Interviewer: The starting design is a 92-residue minibinder against a bacterial FAS1-like dehydratase domain-containing protein.

Target: MTTPLDAVHERVSSTVGTREHRDLGSIRPDEAVAFARACAEADPRYLDPDRPDFAVHPLYVPSLLRGPSGADDDAYRTDGMFADEVPGTSGLDVRLMAGGQDIEFHRRPPLGERIEVDRTVARVEWKGSGDARFLLITVVKTYRASAAGALATVTERFIVR

Starting binder: MKIYSYSNNLIPASDYEDDPVYPIVQPAGKKIIQIDIVVVGKEDPRKAYVLGRLDVLKDDPTFKKILSILKSSKTVKEAIDRLVEAGIIEEV

Co-folded model of the target and the binder:
């Protein structure tokens, strides 16, 4: 008998190592400033595009998945995650929990260059035992700019139960 | 190890209790704002860790309260304690 959790395991395990590619467009100064303002950032380097030392906040790069205004509300779960945050969980009666992210920054995000992200399920692991077992799913997102190369790597953990 | 929760978001803060808090705010939809509890690596500033997400409706006064707590707390431990005291998050 296939439980919903067994179904998630089967679906996600079949995708391990497969790269899903998205074009995120390019970063515009006004959008980068809006992000910094929303974060209550005080550093004028992130707030004033006329400064010679103007910079895009490095944490804006992962937010590009959501766009400057976010996606439509029906793209989100009631807990704020995307409906497809973890591949293979859509439509199944499971509880998806976010377990944190590790981010490594490689290069400053450029303005005007095409930015892309590759998403890969790196690992699917059973944790716990018996009726208390759950899945730990590790997702890796690699952000790149067309000329500048690698910008950031985000390793994200999800718990499914 | 102490773990806290906000809805379906776990906040495993034990390894970072003494670290400074760096809040990140971003849209999560037209009506929802995502507030991340972030720490920057002490020995490698090219690394950051998102400890948890505190999603809230844009018009909910809790948004300002969460942001105020995160901006005014010196450490993750202080922020977590104050969020618990305010009834915003709970120990699992």
């Amino acid at each position: 008998m296939t439980t919903p959790l067994d179904a998630v395991h089967e679906r996600v395990s079949s995708t391990v190592g497969t790269r899903e590619h998205r074009d995120l467009g390019s970063i515009r100064p006004d959008e980068a400033v809006a992000f910094a303002r929303a974060c209550a950032e005080a550093d004028p380097r992130y707030l004033d595009p006329d400064r010679p030392d103007f910079a895009v906040h490095p944490l804006y790069v992962p937010s590009l998945l959501r766009g400057p205004s976010g996606a439509d509300d029906d793209a989100y779960r009631t807990d704020g995650m995307f409906a497809d945050e973890v591949p293979g969980t859509s439509g199944l009666d499971v509880r998806l929990m976010a377990g944190g992210q590790d981010i490594e920054f490689h290069r400053r995000p450029p303005l005007g260059e095409r930015i892309e992200v590759d998403r890969t399920v790196a690992r699917v692991e059973w944790k716990g035992s018996g009726d208390a077992r759950f899945l730990l799913i590790t997702v890796v997102k690699t952000y790149r700019a067309s000329a500048a190369g690698a910008l950031a790597t985000v390793t994200e953990r999800f718990i499914v139960r | 190890m102490k773990i806290y929760s906000y809805s379906n978001n776990l906040i495993p803060a034990s390894d970072y209790e003494d670290d400074p808090v760096y809040p990140i705010v971003q849209p999560a939809g037209k009506k929802i704002i995502q507030i991340d509890i972030v720490v920057v690596g002490k020995e490698d500033p090219r690394k950051a860790y998102v400890l948890g997400r505190l999603d809230v409706l844009k018009d909910d006064p809790t948004f300002k309260k969460i942001l105020s707590i995160l901006k005014s707390s010196k450490t993750v431990k202080e922020a977590i304690d104050r969020l618990v005291e305010a009834g915003i998050i709970e120990e699992v």

How does it sit?

Designer: Every structure and outcome here is a prediction from modelled complexes, with nothing measured. The binder pairs its backbone with a target strand: binder N8 and L10 hydrogen-bond to target A98, while binder V50, A48 and R46 pair with target Q101, I103 and F105. Binder I24, V25 and Q26 cover a largely hydrophobic helical patch around target F35, A38, C39 and L59. Binder residues 27 to 31 follow the target's stretch from S69 to Y76.

Interviewer: Taking that as the template, how is binding affected by V40->M + A48->M?

Designer: Positively, in the prediction, so this becomes the template. Binder M48 keeps alanine's backbone bond to target I103 and its contact with F105, and now also rests against I103. Binder position 40 has no steady target contact before or after. Methionine's longer, flexible side chain may fill hydrophobic space at 48, but the changes come together, so neither can take the credit.

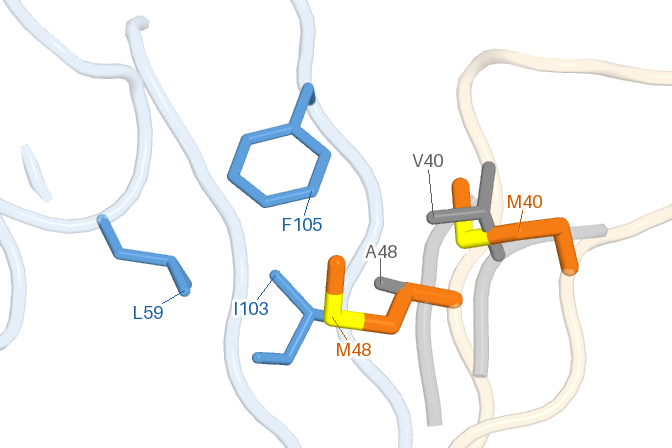
A48->M and V40->M with target L59, I103 and F105, showing old side chains in gray, new ones in orange and target residues in blue. The close-ups each come from a single predicted structure, whose polar contacts are dashed; the text counts only contacts that most of the models share.

Interviewer: Does L10->F + Q26->F bind less well than the template?

Designer: Yes, it is predicted to bind far less well. The pose shifts. Binder F10 still meets target M97 but loses leucine's contact with I159, and both binder 8 and 10 lose their backbone bonds to target A98. Binder F26 touches target F35 and L59, where glutamine touches C39 and L59. Either ring could be too bulky to preserve the strand pairing.

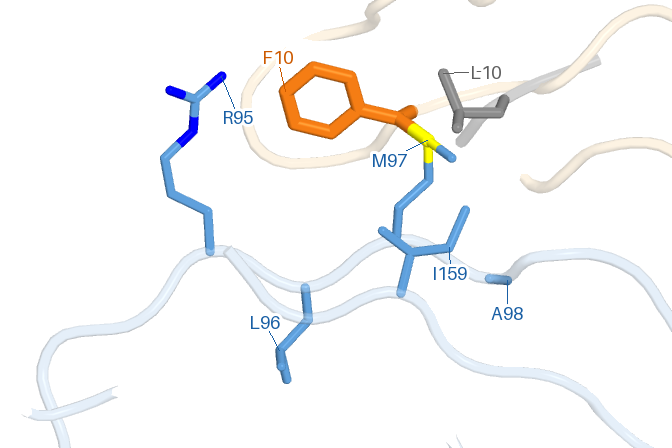
L10->F with target R95, L96, M97, A98 and I159.

Interviewer: Is N9->D predicted to improve on the template?

Designer: No, it is a large step backward. Binder N9 only grazes target A98, and aspartate finds no steady partner. Yet the binder moves, its N8 and L10 lose their backbone bonds to target A98, and L10 leaves target M97. A negative charge may be unwelcome here, though this residue's own contacts don't explain the loss.

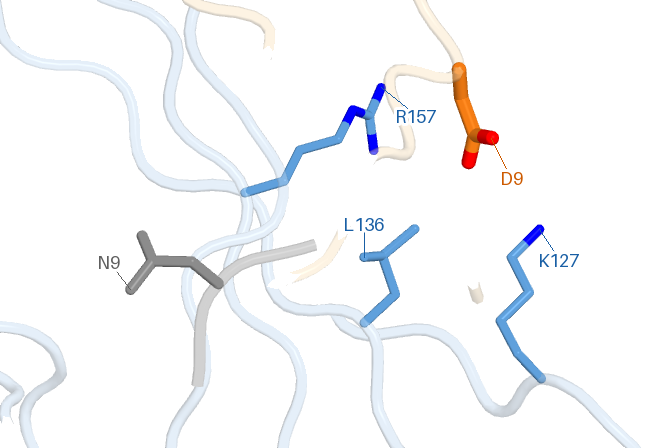
N9->D with target K127, L136 and R157, the old binder overlaid on the new pose.

Interviewer: Is Q26->F + R46->W an improvement?

Designer: No, predicted binding is far worse. In the template, binder Q26 lies against target C39 and L59, and binder R46 pairs with the backbone of target F105. The variant cannot be placed reliably, so there are no new contacts to interpret and no way to divide the blame.

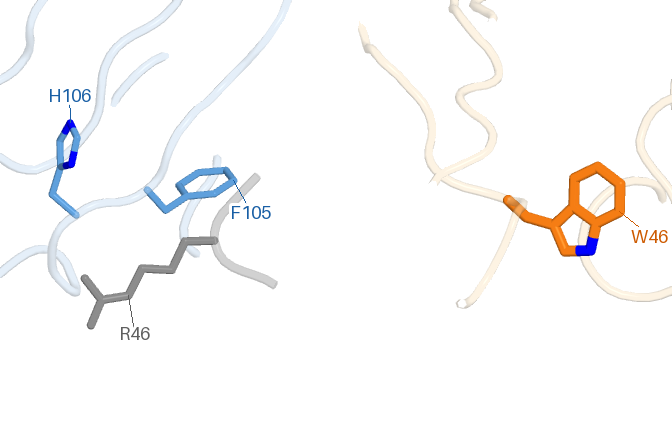
R46->W with target F105 and H106, the variant overlaid on the template's pose.

Interviewer: What does I32->L do to binding?

Designer: Very little, by prediction, so the template stays. Binder I32 has no steady target contact, and leucine just brushes target G80. Contacts appear elsewhere, including binder N8 to target D79, without a net benefit. That seems reasonable for similar hydrophobic residues at the interface's edge.

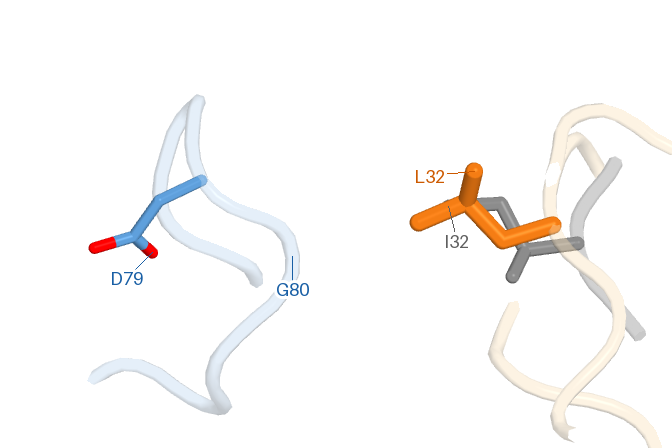
I32->L with target D79 and G80.

Interviewer: Does R46->I + R53->E weaken binding?

Designer: Yes, the predicted loss is large. Template R46 makes its backbone bond to target F105, while binder R53 only skims target Q101. Together the changes remove two positive charges and add a negative one, which might suit this target's acidic surface poorly. With no dependable pose for the variant, that remains a guess.

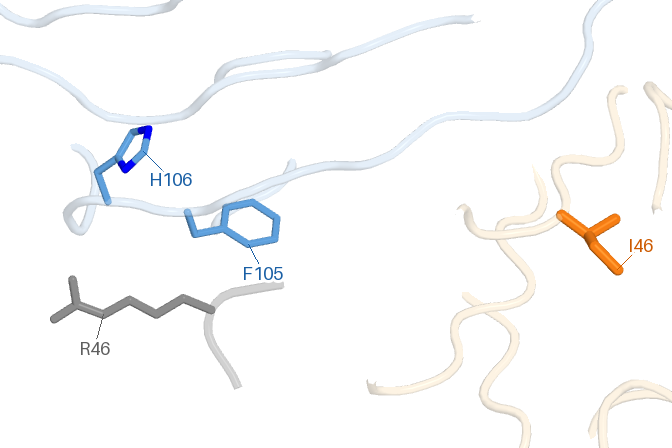
R46->I with target F105 and H106, the variant overlaid on the template's pose.

Interviewer: Would V25->L + Q26->F be expected to beat the template?

Designer: No, it is expected to fall far behind. Binder V25 sits against target C39, whereas leucine hardly reaches A38 or C39. Binder 26 trades target C39 and L59 for F35. The pose shifts, and the backbone pairing with target A98 goes. All three rounds containing F26 fare badly, which makes it suspect, although each includes another change.

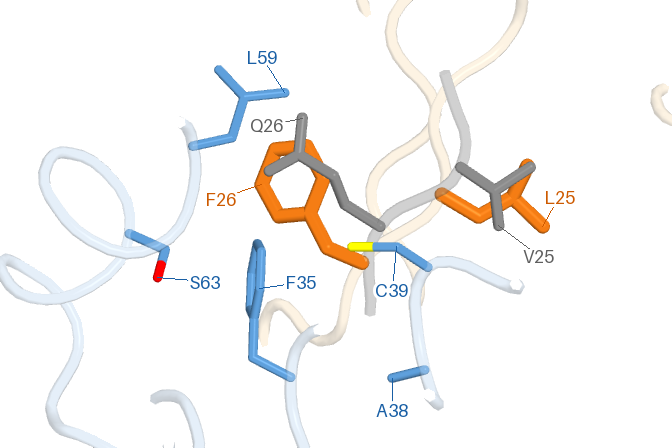
Q26->F and V25->L with target F35, A38, C39, L59 and S63.

Interviewer: Is D55->P an improvement?

Designer: Yes, a predicted improvement, and it joins the template. Binder D55 has no steady contact in the outgoing template, while proline settles against target G80. Binder N8 also gains a hydrogen bond to target D79 and contact with R95 and M97. Proline may help by stiffening the backbone, or by removing a negative charge near target D79.

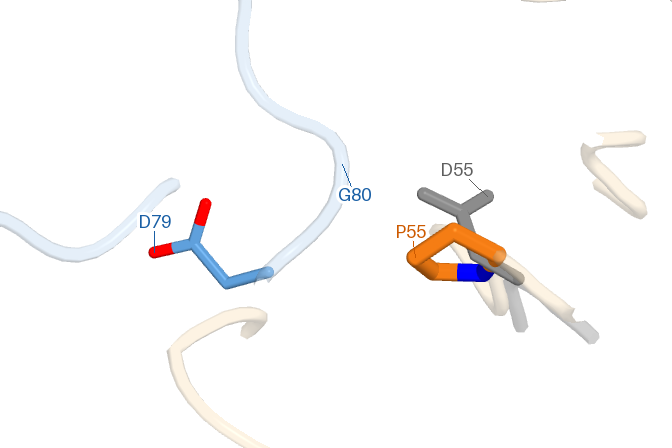
D55->P with target D79 and G80.

Interviewer: How does binding respond to K31->R + K47->S?

Designer: Very negatively, in the model. Binder R31 forms a salt bridge with target D73 but lacks the backbone hydrogen bond that K31 makes there. Binder K47 lies along target E104, whereas the short serine scarcely reaches I103 or E104. Losing either that bond or a lysine beside an acid could matter. A new salt bridge doesn't guarantee a better design.

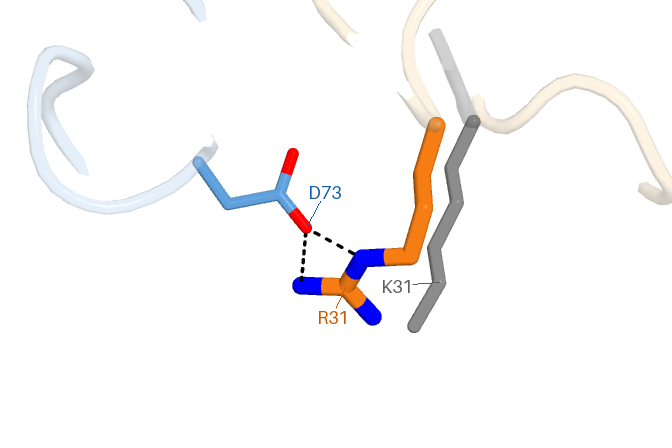
K31->R with target D73.

Interviewer: Does D44->F bind less well than the template?

Designer: Yes, it is predicted to bind less well. Binder D44 sits near the like charge of target E104. Phenylalanine removes that repulsion and meets target F105, R107 and R108, while binder L10 loses touch with target I159. These contacts look mostly favorable and don't readily explain the result.

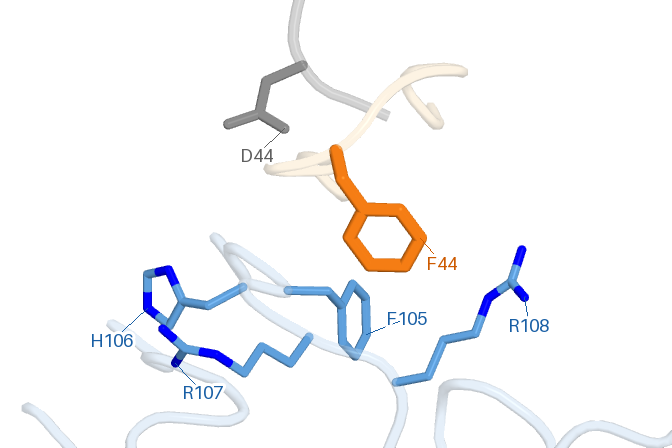
D44->F with target F105, H106, R107 and R108, the old binder overlaid on the new pose.

Interviewer: Is K30->R predicted to do better?

Designer: No, it is roughly equal, and lysine stays. The salt bridge from binder 30 moves from target D72 to D73, while the backbone hydrogen bond to D73 remains. Either positive side chain appears to suit these neighboring acids.

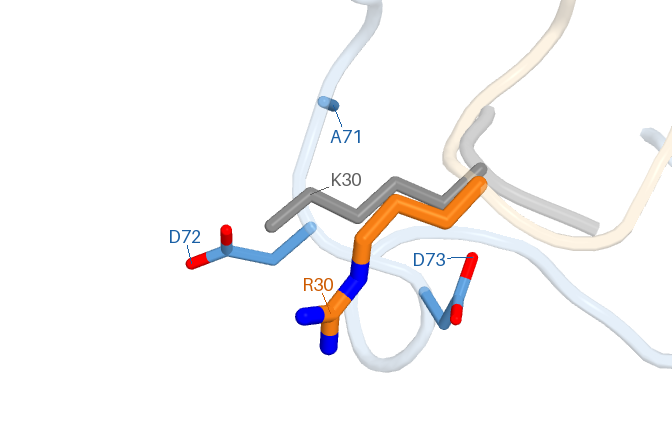
K30->R with target A71, D72 and D73.

Interviewer: Does S7->G improve on the template?

Designer: No, its computed binding is on par, so serine stays. Binder S7 lightly touches target D79 and R95, and glycine is similarly marginal against R95 and M97. The serine side chain probably contributes little.

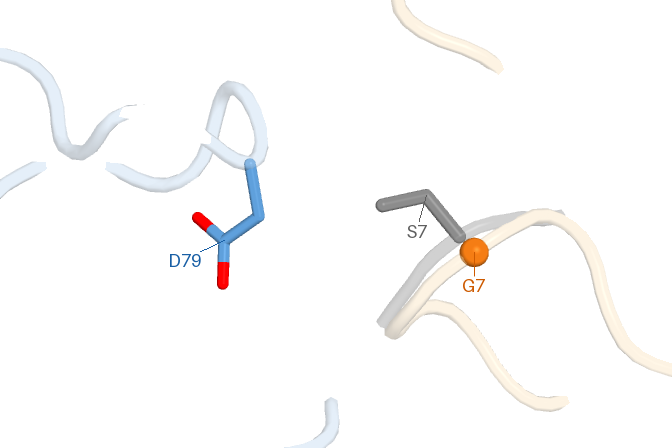
S7->G with target D79.

Interviewer: How is binding affected by I24->R?

Designer: It is predicted to improve, and R24 enters the template. Binder I24 contacts only target L59, while arginine spans F35, C39 and L59 and hydrogen-bonds to Q101. Nearby, binder V25 gains target A38 and binder Q26 bonds to target S63, though binder P27 leaves target F35 and A38. Arginine's hydrocarbon stem seems to cover the hydrophobic patch while its tip reaches a polar partner.

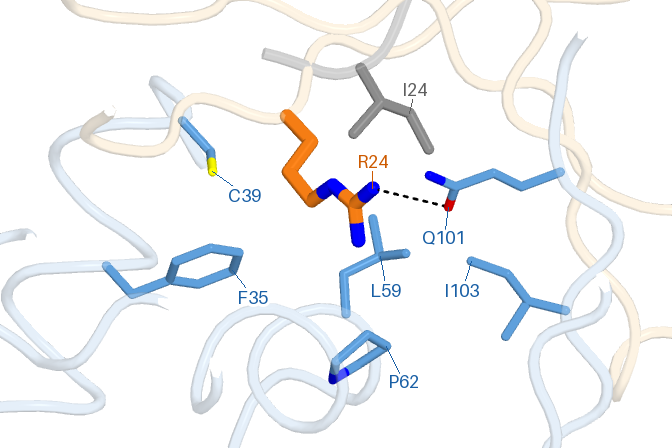
I24->R with target F35, C39, L59, P62, Q101 and I103.

Interviewer: Does Y49->T bind less well?

Designer: No, just as well in the prediction, and the template is unchanged. Binder Y49 leans on target D102, while threonine hydrogen-bonds to it. One interaction may compensate for the other, suggesting that this position doesn't need a ring.

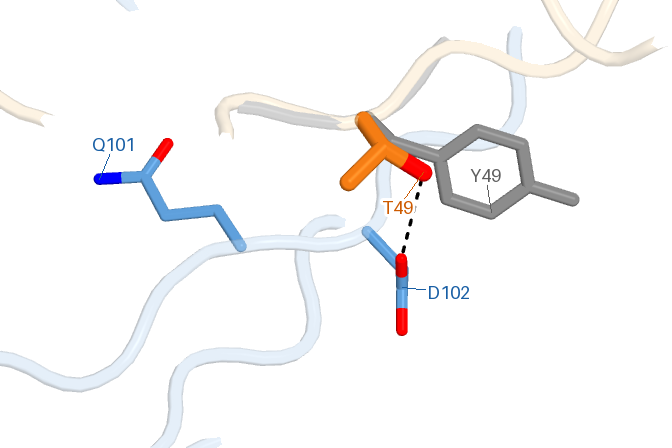
Y49->T with target Q101 and D102.

Interviewer: Do the predictions favor A28->P over the template?

Designer: No, it is a big step backward. Binder A28 nestles against target Y76, but proline only grazes S69 and G70. Neighboring binder P27 shifts its packing from target G70 toward R66 and G67 and loses its backbone bond to R66. Consecutive prolines may restrict the backbone too much to follow this surface.

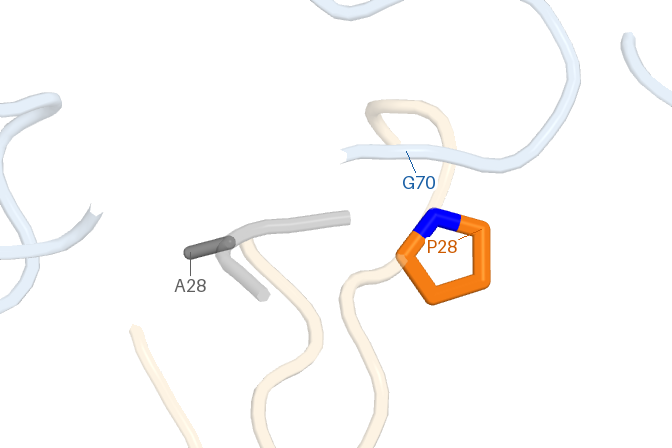
A28->P with target G70, the old binder overlaid on the new pose.

Interviewer: Is L10->W + R46->K an improvement?

Designer: No, modelled binding is worse. Binder W10 touches target M97 and I159 but lacks leucine's backbone bond to A98. Binder N9 also loses its bond to target D79, and binder P55 leaves target G80. Binder K46 preserves the pairing with target F105. Since F10 also lacks the A98 bond, I suspect the large ring, though neither round isolates it.

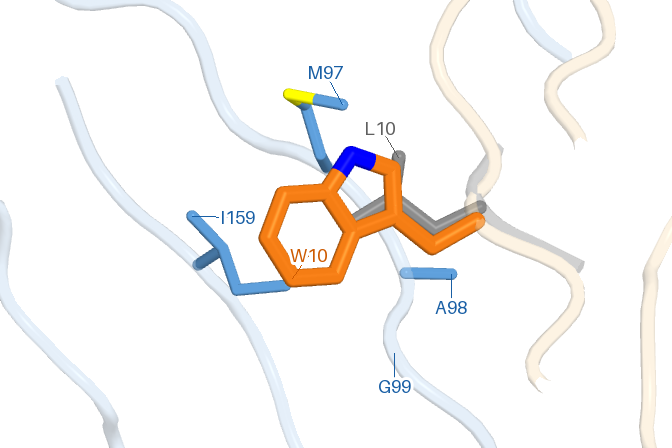
L10->W with target M97, A98, G99 and I159.

Interviewer: What does R24->W do to binding?

Designer: It sharply weakens predicted binding. Tryptophan keeps target L59 and reaches P62 and I103, but gives up arginine's contacts with F35 and C39 and its hydrogen bond to Q101. Binder Q26 also stops resting on target S63 and R66. Set beside isoleucine and arginine, this suggests that flexible reach and a polar tip matter more here than hydrophobic bulk.

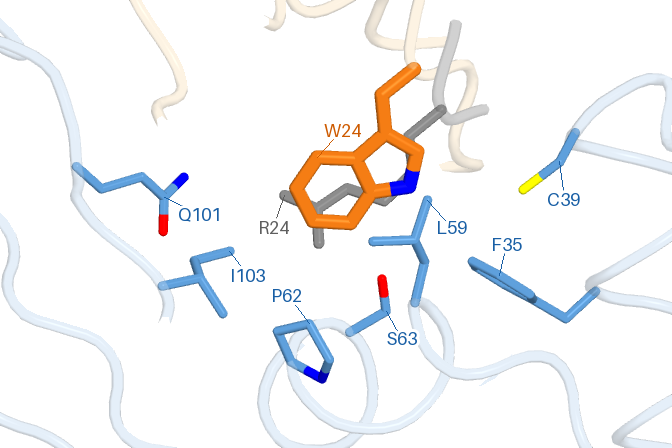
R24->W with target F35, C39, L59, P62, S63, Q101 and I103.

Interviewer: Which design comes out best overall?

Designer: The one carrying V40->M + A48->M + D55->P + I24->R. It is predicted to bind far better than the start, and its interface is modelled with confidence.

Its sequence is: MKIYSYSNNLIPASDYEDDPVYPRVQPAGKKIIQIDIVVMGKEDPRKMYVLGRLPVLKDDPTFKKILSILKSSKTVKEAIDRLVEAGIIEEV

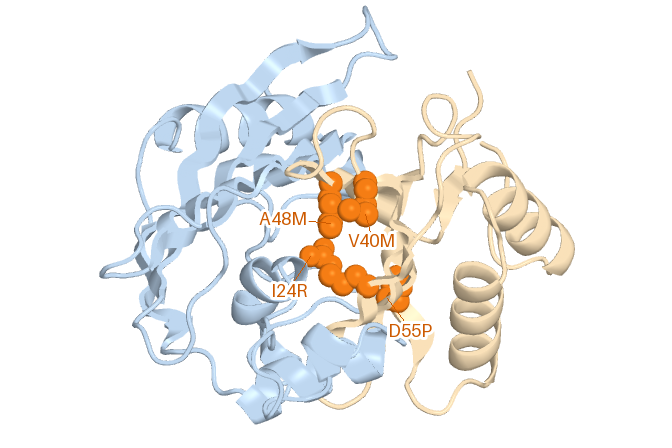
The whole final complex, with the target pale blue, the binder pale orange and side chains that differ from the start as orange spheres.

Interviewer: What does this target want from a binder?

Designer: The predictions favor intact backbone pairing along the target's A98 to F105 strand, carried by binder 8, 10, 46, 48 and 50. On the binder, that goes with asparagines at 8 and 9, leucine at 10 and methionine at 48, whose benefit is seen only alongside M40.

Over the target's helical patch, they favor a long, flexible, polar-tipped residue at binder 24, with V25 and Q26 beside it. Farther along, they favor a small alanine at binder 28 against target Y76, positive residues at binder 30 and 31 that keep their backbone bonds to target D73, and proline at binder 55 against target G80. Binder 7, 30, 32 and 49 tolerate the alternatives tried.

The binder changes to avoid are aspartate at 9, tryptophan at 24, proline at 28 and phenylalanine at 44. Aromatic rings at 10 or 26, and removing positive charge at 46, 47 or 53, also look unfavorable, although that evidence comes only from paired changes.